# Shaping a minibinder against a sigma-70 region 4 domain protein

The target is an RNA polymerase sigma factor 70 region 4 type 2 domain-containing protein from Candidatus Woesearchaeota, and the sequence used here may be one domain of it. The site combines helices near its N-terminus with nearby strands and loops, presenting hydrophobic side chains among several lysines.

Target sequence: MLNNTPYKEILFSRLKSLSKPEKIEVVSFLTEQLKENVLPVFIFKNNSLSALETIVKYLKEEHNLSYAEISRLLNRSSKTIWITYQRAKKKMPKKLKGKSDIFIPVEIFQNRKFSVLENLVSYLKQEQSISYKEIAKLINRNYRTVLTVYRRFRKKNE

Starting binder, 66 residues: MSELVEMLKGSGDPELEEKVKDLLPLVLYNYKRTKNFEAGKFILKALFAFVGIEVTDEEIREFFAQ

This is the structural model for those sequences.
């Protein structure tokens, strides 16, 4: 019984007593920590950007990552990341906006054996068990494109 | 997620309720990847503490089971 301490209870009591501005600040900080290295699926609905341009724009503008950090996360040269962001910014000056309950780990895009879209579709199909029809809606692509992309992924895996 | 979301209603602070509600899918996402019940429980208890709501282990287990 020597280690029976209520410090979780003390912590929760202190959290309850924070002012509203302090609570909002802590919730905002937790949100940023939980969103680290994930992408919300809604970003892929846009009609203006390639999938890679979408990812780079989101990481740069929403998480303020350096080109070096994005380069490491995506397994792509900093030069490629810089060029990709310049193209994305020119095509779409506005920030990507939306909400979704489905999240994609950024690390799936490190595997250069597969295209960005192949990694995205395979993740949604295999790890999230989402139908081809729903994937098409989630990423704003036609059904045949989703099928073709997934078939290419499977063929590369043999 | 419906049970914990329903508990948020009537906490008296719609802005905090919305922010906590928006985080619940991320908390679930992180639990599904880590399978770390104690970490997920801690986060959920902390979030609901902000809105003055006590959540039980059973409510937490039900949330993570979806």
């Amino acid at each position: 019984m020597l280690n029976n301490t209520p410090y979780k209870e003390i912590l929760f009591s202190r959290l309850k007593s924070l002012s509203k501005p302090e609570k909002i600040e802590v919730v905002s900080f937790l949100t940023e920590q939980l969103k680290e290295n994930v992408l919300p699926v809604f970003i892929f609905k846009n009609n203006s950007l390639s999938a890679l341009e979408t990812i780079v724009k989101y990481l740069k503008e929403e998480h303020n990552l350096s080109y070096a950090e994005i380069s490491r996360l995506l397994n792509r040269s900093s030069k490629t990341i810089w060029i990709t962001y310049q193209r994305a910014k020119k095509k779409m000056p506005k920030k990507l906006k939306g909400k979704s309950d489905i999240f994609i780990p950024v690390e799936i895009f490190q595997n250069r054996k597969f295209s960005v879209l192949e990694n995205l579709v395979s993740y949604l199909k295999q790890e999230q068990s989402i139908s081809y029809k729903e994937i098409a809606k989630l990423i704003n692509r036609n059904y045949r494109t989703v099928l073709t992309v997934y078939r290419r992924f499977r063929k590369k895996n043999e | 997620m419906s049970e914990l979301v329903e508990m948020l209603k009537g906490s008296g602070d719609p802005e905090l309720e919305e922010k906590v509600k928006d985080l619940l899918p991320l908390v679930l996402y992180n639990y599904k990847r880590t399978k770390n019940f104690e970490a997920g429980k801690f986060i959920l208890k902390a979030l609901f503490a902000f809105v003055g709501i006590e959540v039980t282990d059973e409510e937490i287990r039900e949330f993570f089971a979806q």

Every structure and outcome below comes from computational prediction and scoring, and none has been checked by experiment. Each variant is made from, and compared with, the parent sequence, meaning the best design so far. Residue numbers refer to the binder unless marked as the target's.

## The contact faces of helices 2 and 3

The first variant combines L26->K and R33->Q in helix 2. L26 rests against target L34, K35 and F103, while R33 touches target P105 and forms a salt bridge with target E107. The variant is far inferior by the score, and no reliable complex is predicted. Placing a charge in a largely hydrophobic patch and removing a salt bridge could each be costly, and their effects cannot be separated here.

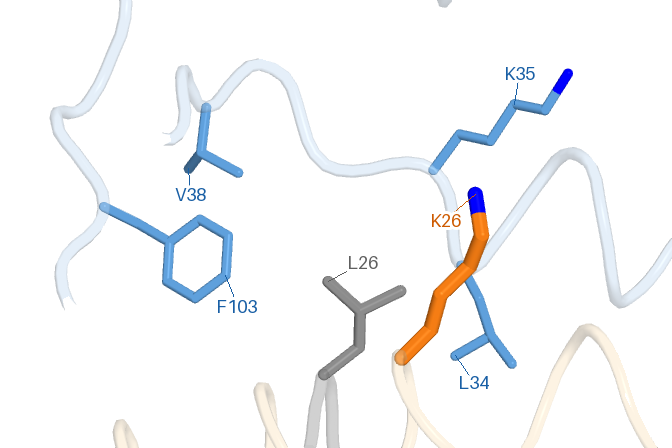
L26->K beside target L34, K35, V38 and F103, with the old side chain in gray, the new one in orange and target residues in blue. Throughout, dashed lines are the polar contacts of just the one model drawn; the text counts only contacts that most of the models share.

L23->Y changes a helix 2 leucine that lies against target T31. A much weaker binder is expected. The variant cannot be placed on the target with confidence, which suggests that the space between the helices is too tight for a large, rigid ring.

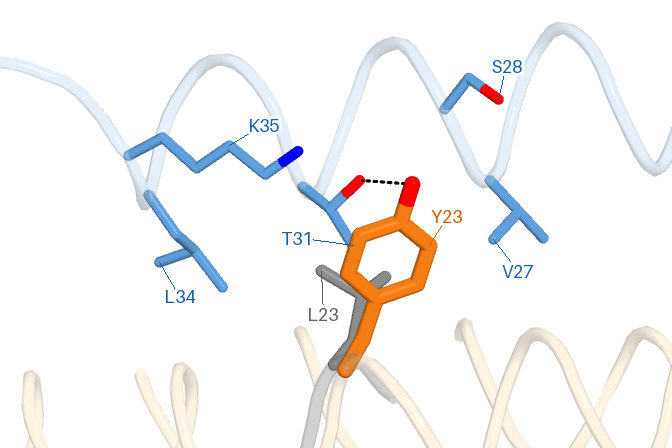
L23->Y among target V27, S28, T31, L34 and K35.

In helix 3, F42->L replaces a ring that contacts target K8, L11 and F12. The score is essentially unchanged, and F42 stays. The leucine reaches only target F12, A46 loses its contact with that residue, and F50 gains one with target L18. An aromatic ring seems dispensable here when a hydrophobic side chain takes its place.

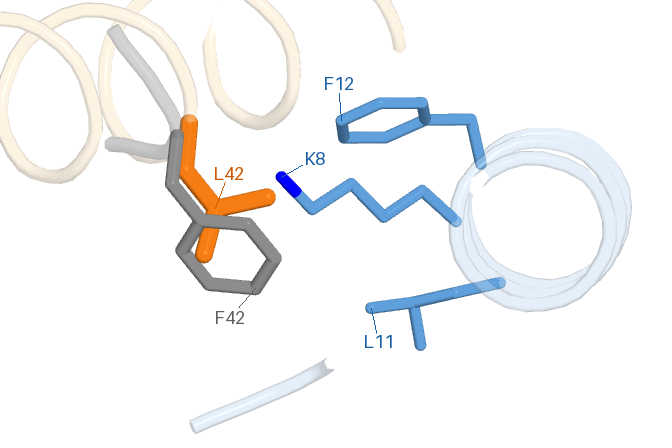
F42->L beside target K8, L11 and F12.

P25->L alters the helix 2 proline next to target D101. By the score, this variant is far inferior. It yields no dependable binding arrangement. Proline restricts the backbone and can bend a helix, so it may set the shape that presents neighboring side chains to the target.

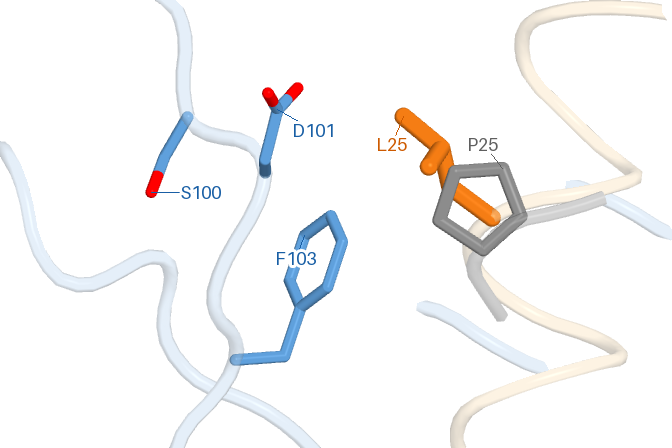
P25->L near target S100, D101 and F103.

L16->M in helix 2 comes with A49->D in helix 3. L16 leans on target K23, and A49 on target K16. The pair is expected to bind much more weakly, and its position on the target is uncertain. Although aspartate could pair with a lysine, its charge may be poorly accommodated beside target F12 and L15. The methionine may also contribute.

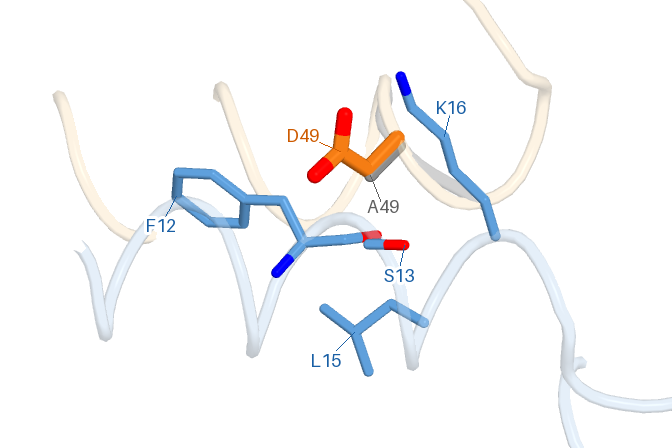
A49->D, with the variant laid onto the earlier design's pose, near target F12, S13, L15 and K16.

F50->L changes a helix 3 residue that sits among target L15, K23, V26 and V27 and makes a backbone hydrogen bond to target K23. The variant is superior by the score and becomes the parent sequence. Leucine gives up target V27 but retains the other contacts and the hydrogen bond, while L47 now meets target L30. The smaller side chain probably lets helix 3 settle more snugly.

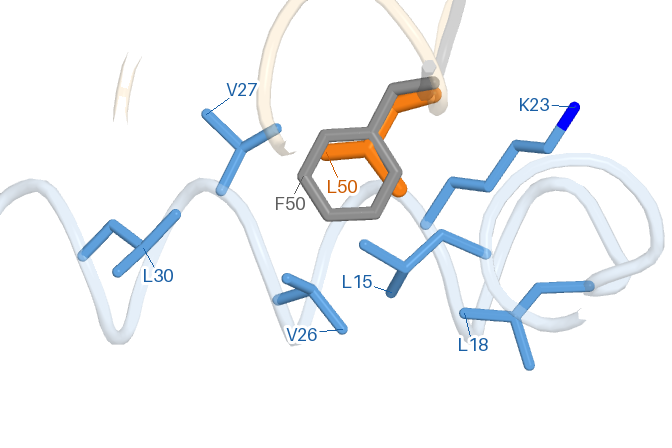
F50->L among target L15, L18, K23, V26, V27 and L30.

K45->R modifies a helix 3 lysine lying against target F12. The variant scores about level with the parent sequence and is not kept. Arginine preserves that contact and adds a salt bridge to target E9, and I43 reaches target L34. Exposed salt bridges compete with water, which may explain why this one brings no clear gain.

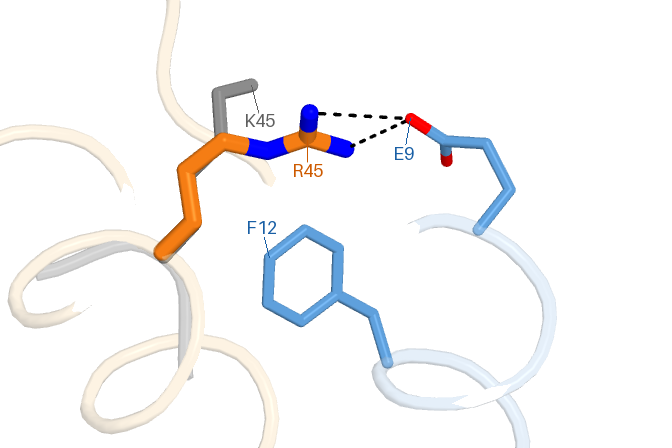
K45->R beside target E9 and F12.

## Helix 2 around target L34

L23->I and P25->K change the residues touching target T31 and D101, respectively. This variant is expected to be a weaker binder. Yet isoleucine contacts target L30, T31 and L34, and lysine forms a salt bridge with target D101. The contacts do not explain the decline, though a cost for losing proline would fit both mutations tried at position 25.

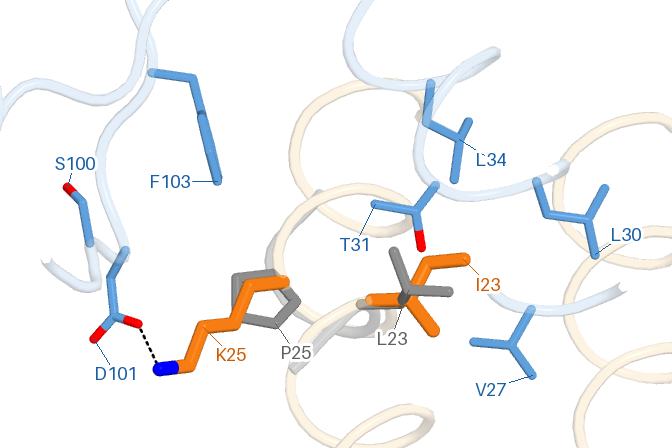
L23->I and P25->K with target V27, L30, T31, L34, D101 and F103.

The next variant pairs L26->V with A49->G. L26 contacts target L34, K35 and F103, and A49 in this parent sequence touches target F12. The result is far inferior by the score, with no trustworthy model of the complex. Both mutations shorten a contacting side chain and are less favorable in a helix, so either could be responsible.

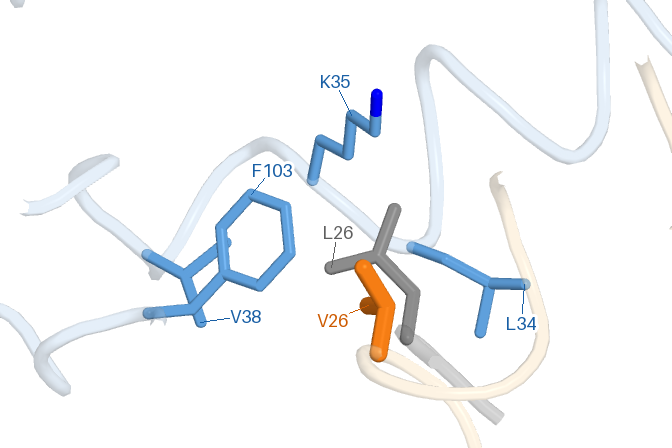
L26->V beside target L34, K35, V38 and F103.

## Facing the target's N-terminal helices

V27->Y changes a helix 2 residue that only grazes target L34, and F42->Q replaces the ring against target K8, L11 and F12. Much weaker binding is predicted. Tyrosine still only brushes target L34, and glutamine retains just target K8. Helix 2 gains contacts elsewhere, but L47, A49 and L50 each lose one. Since leucine is tolerated at position 42, glutamine's polarity may be loosening helix 3, although the bulky tyrosine cannot be excluded.

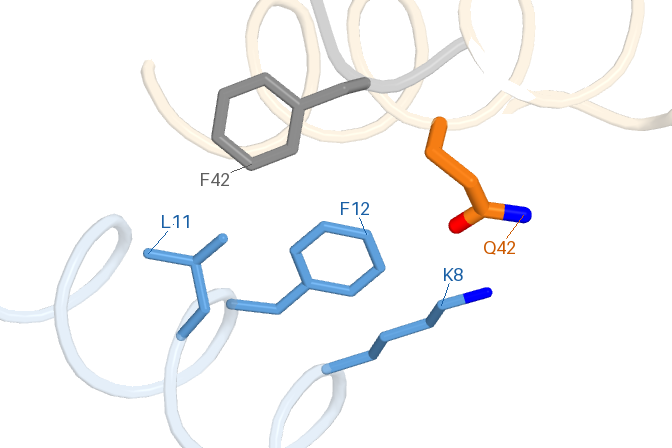
F42->Q beside target K8, L11 and F12.

L26->F and L50->M replace two leucines, the first against target L34, K35 and F103, the second against target L15, K23 and V26. The score marks this variant as far inferior. Phenylalanine loses target L34, and although methionine adds target V27, L47 parts from target L30. Both replacements are hydrophobic, so shape probably matters at one or both positions.

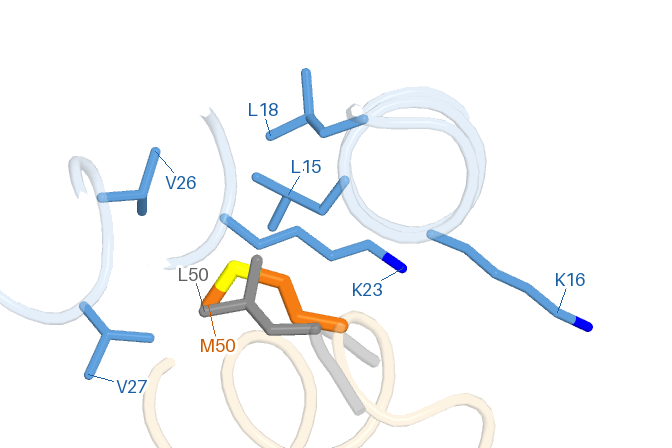
L50->M among target L15, K16, L18, K23, V26 and V27.

K19->R in helix 2 accompanies A46->T in helix 3. K19 rests on target I24, and A46 on target F12. This variant is expected to be a stronger binder, and both mutations join L50 in the parent sequence. Arginine skims target I24, V27 and S28, while threonine meets target L15. A49 also gains target L15, and L23 gains target L34. Threonine may fill a small gap, but neither mutation is tested alone.

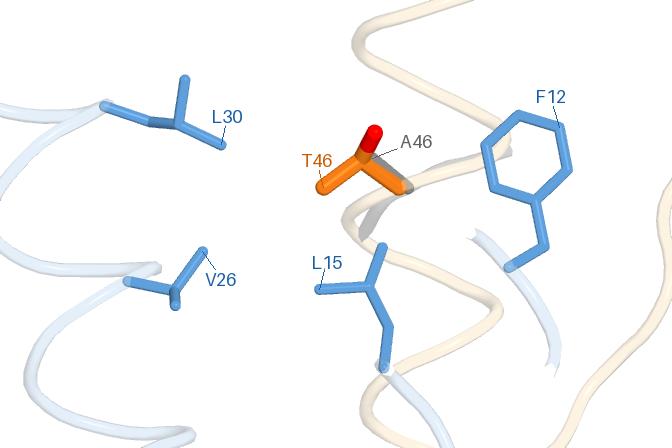
A46->T among target F12, L15, V26 and L30.

L50->D replaces the leucine nestled among target L15, K23 and V26. The variant is expected to be a far weaker binder. No convincing bound position emerges. Despite the nearby lysine, this pocket is mostly hydrophobic, and stripping water from a carboxylate to bury it there is probably too costly.

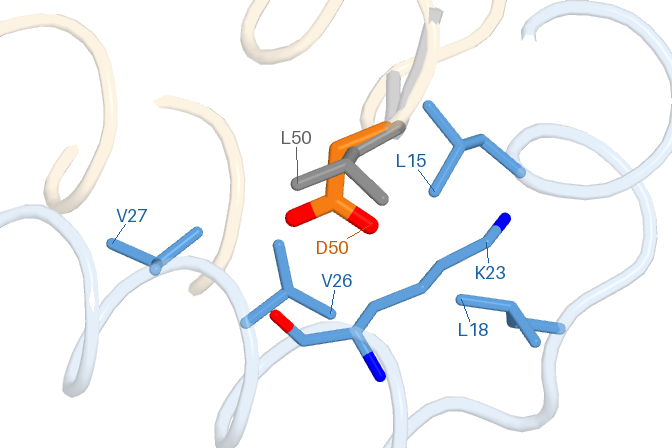
L50->D, with the variant laid onto the earlier design's pose, among target L15, L18, K23, V26 and V27.

K45->R is now made next to T46, in a parent sequence whose K45 still touches target F12. The score hardly moves, so lysine remains. Arginine again holds that contact and bridges to target E9, while D22 loses some contact with target K99. The extra charge pair appears to be worth little in either background.

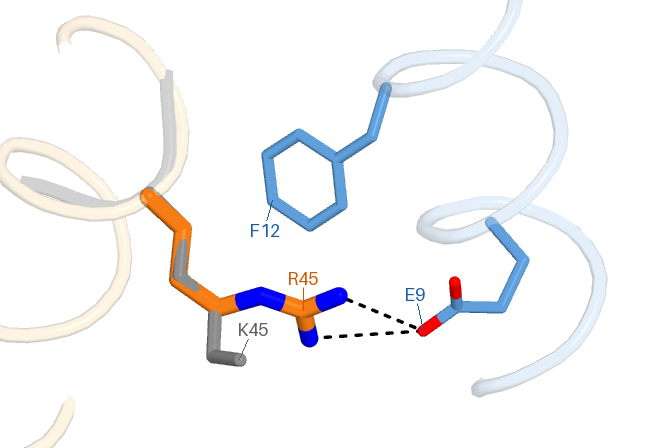
K45->R with target E9 and F12.

## Helix 2 and the target's strands

L16->F and L26->D act on separate parts of helix 2, where L16 contacts target K23 and L26 contacts target L34, K35 and F103. This combination is inferior by a wide margin in the score. The binder shifts: phenylalanine spreads over target K23, I24 and V27, but aspartate scarcely reaches target L34. Some contacts form elsewhere, while D13 and E15 no longer lie against target K20 and E18 loses its salt bridge to target K99. Loss of L26 is a plausible cause, consistent with the earlier variants that replace it.

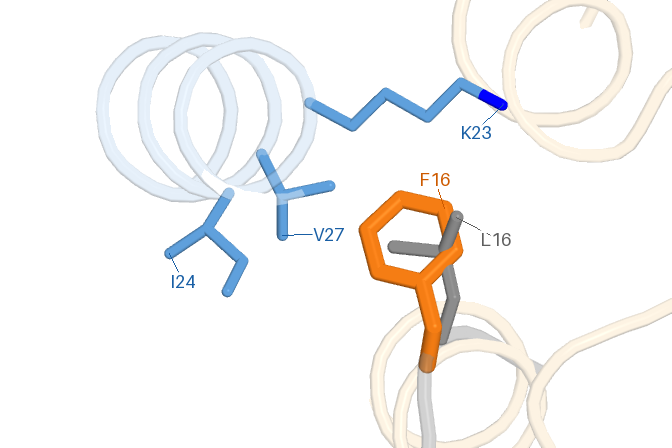
L16->F, with the old binder laid onto the new pose, beside target K23, I24 and V27.

D22->Y is combined with L26->F. D22 forms a salt bridge with target K99, and L26 occupies its patch of target L34, K35 and F103. The prediction is for a much weaker binder. Tyrosine makes only glancing contact with target K35, and phenylalanine trades target K35 for V38. Despite gains along the target's helices, E18, P25 and N30 lose their links to target K99, D101 and L34, respectively. Lost charge pairing and extra bulk at position 26 may both unsettle helix 2.

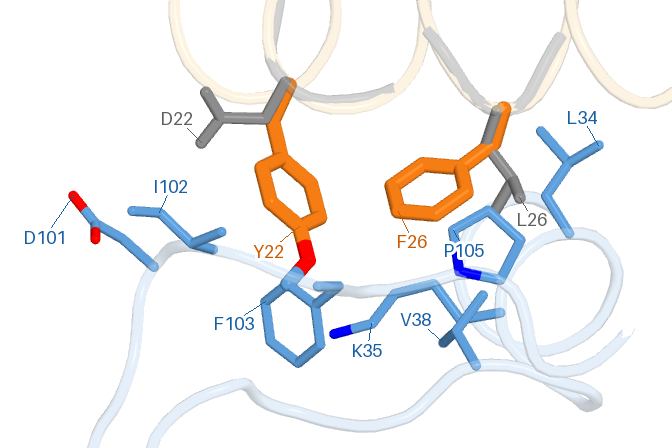
L26->F and D22->Y, with the old binder laid onto the new pose, near target L34, K35, V38, D101 and F103.

Y29->F and N30->K change adjacent helix 2 residues. Y29 lies against target V38 and F103, and N30 against target L34. By the score the variant is superior, and both mutations are kept. Phenylalanine retains the ring's contacts and adds target P105. Lysine still touches target L34 and now makes hydrogen bonds to the backbone of target L34 and E36. L16, R19 and V27 also gain contacts. A less polar ring may suit the hydrophobic strands, and lysine may satisfy free carbonyls at the end of the target helix, but their separate contributions are unknown.

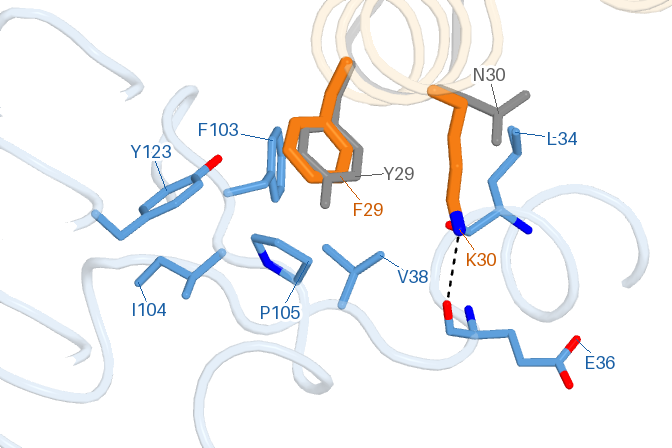
Y29->F and N30->K among target L34, E36, V38, F103, P105 and Y123.

## The interface as a whole

The best design carries K19->R, Y29->F, N30->K, A46->T and F50->L. It is far superior to the starting binder by the score, and its interface is predicted with confidence.

Final sequence: MSELVEMLKGSGDPELEERVKDLLPLVLFKYKRTKNFEAGKFILKTLFALVGIEVTDEEIREFFAQ

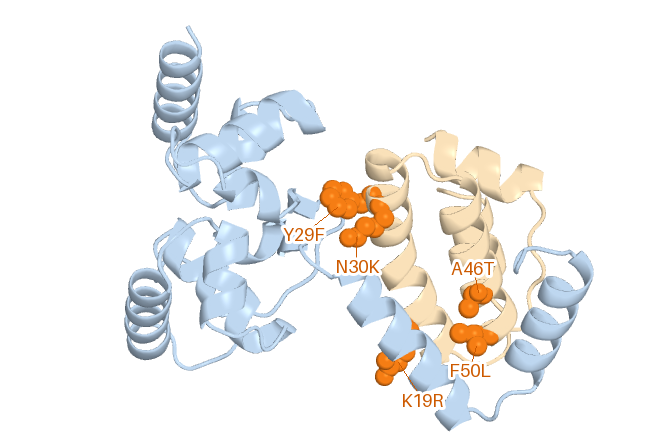
The whole final complex, with the target in pale blue, the binder in pale orange and side chains that differ from the start as orange spheres.

The predictions favor a hydrophobic center with closely fitted side chains. On helix 2, this means L23 against target T31, proline at 25, and L26 against target L34, K35 and F103. Every variant that replaces L26 fares much worse, although each also carries a second mutation. Toward the target's strands, the favored pair is a nonpolar ring at 29 and a lysine at 30 that reaches the target backbone.

On helix 3, leucine is preferred to phenylalanine at 50, the only gain traced to a single mutation. Position 42 accepts either of those hydrophobic residues against target F12. Alanine is retained at 49, and threonine at 46 is favored in combination with arginine at 19.

Around this center, the best model keeps complementary charges: D13 and E15 with target K20, E18 and D22 with target K99, and R33 with target E107. A further salt bridge from position 45 offers no clear predicted benefit. The predictions argue against a large ring at 23, removal of P25 and aspartate at 50. With less certainty, because the mutations come in pairs, they also disfavor charge or altered shape at 26, a polar residue at 42, and aspartate or glycine at 49.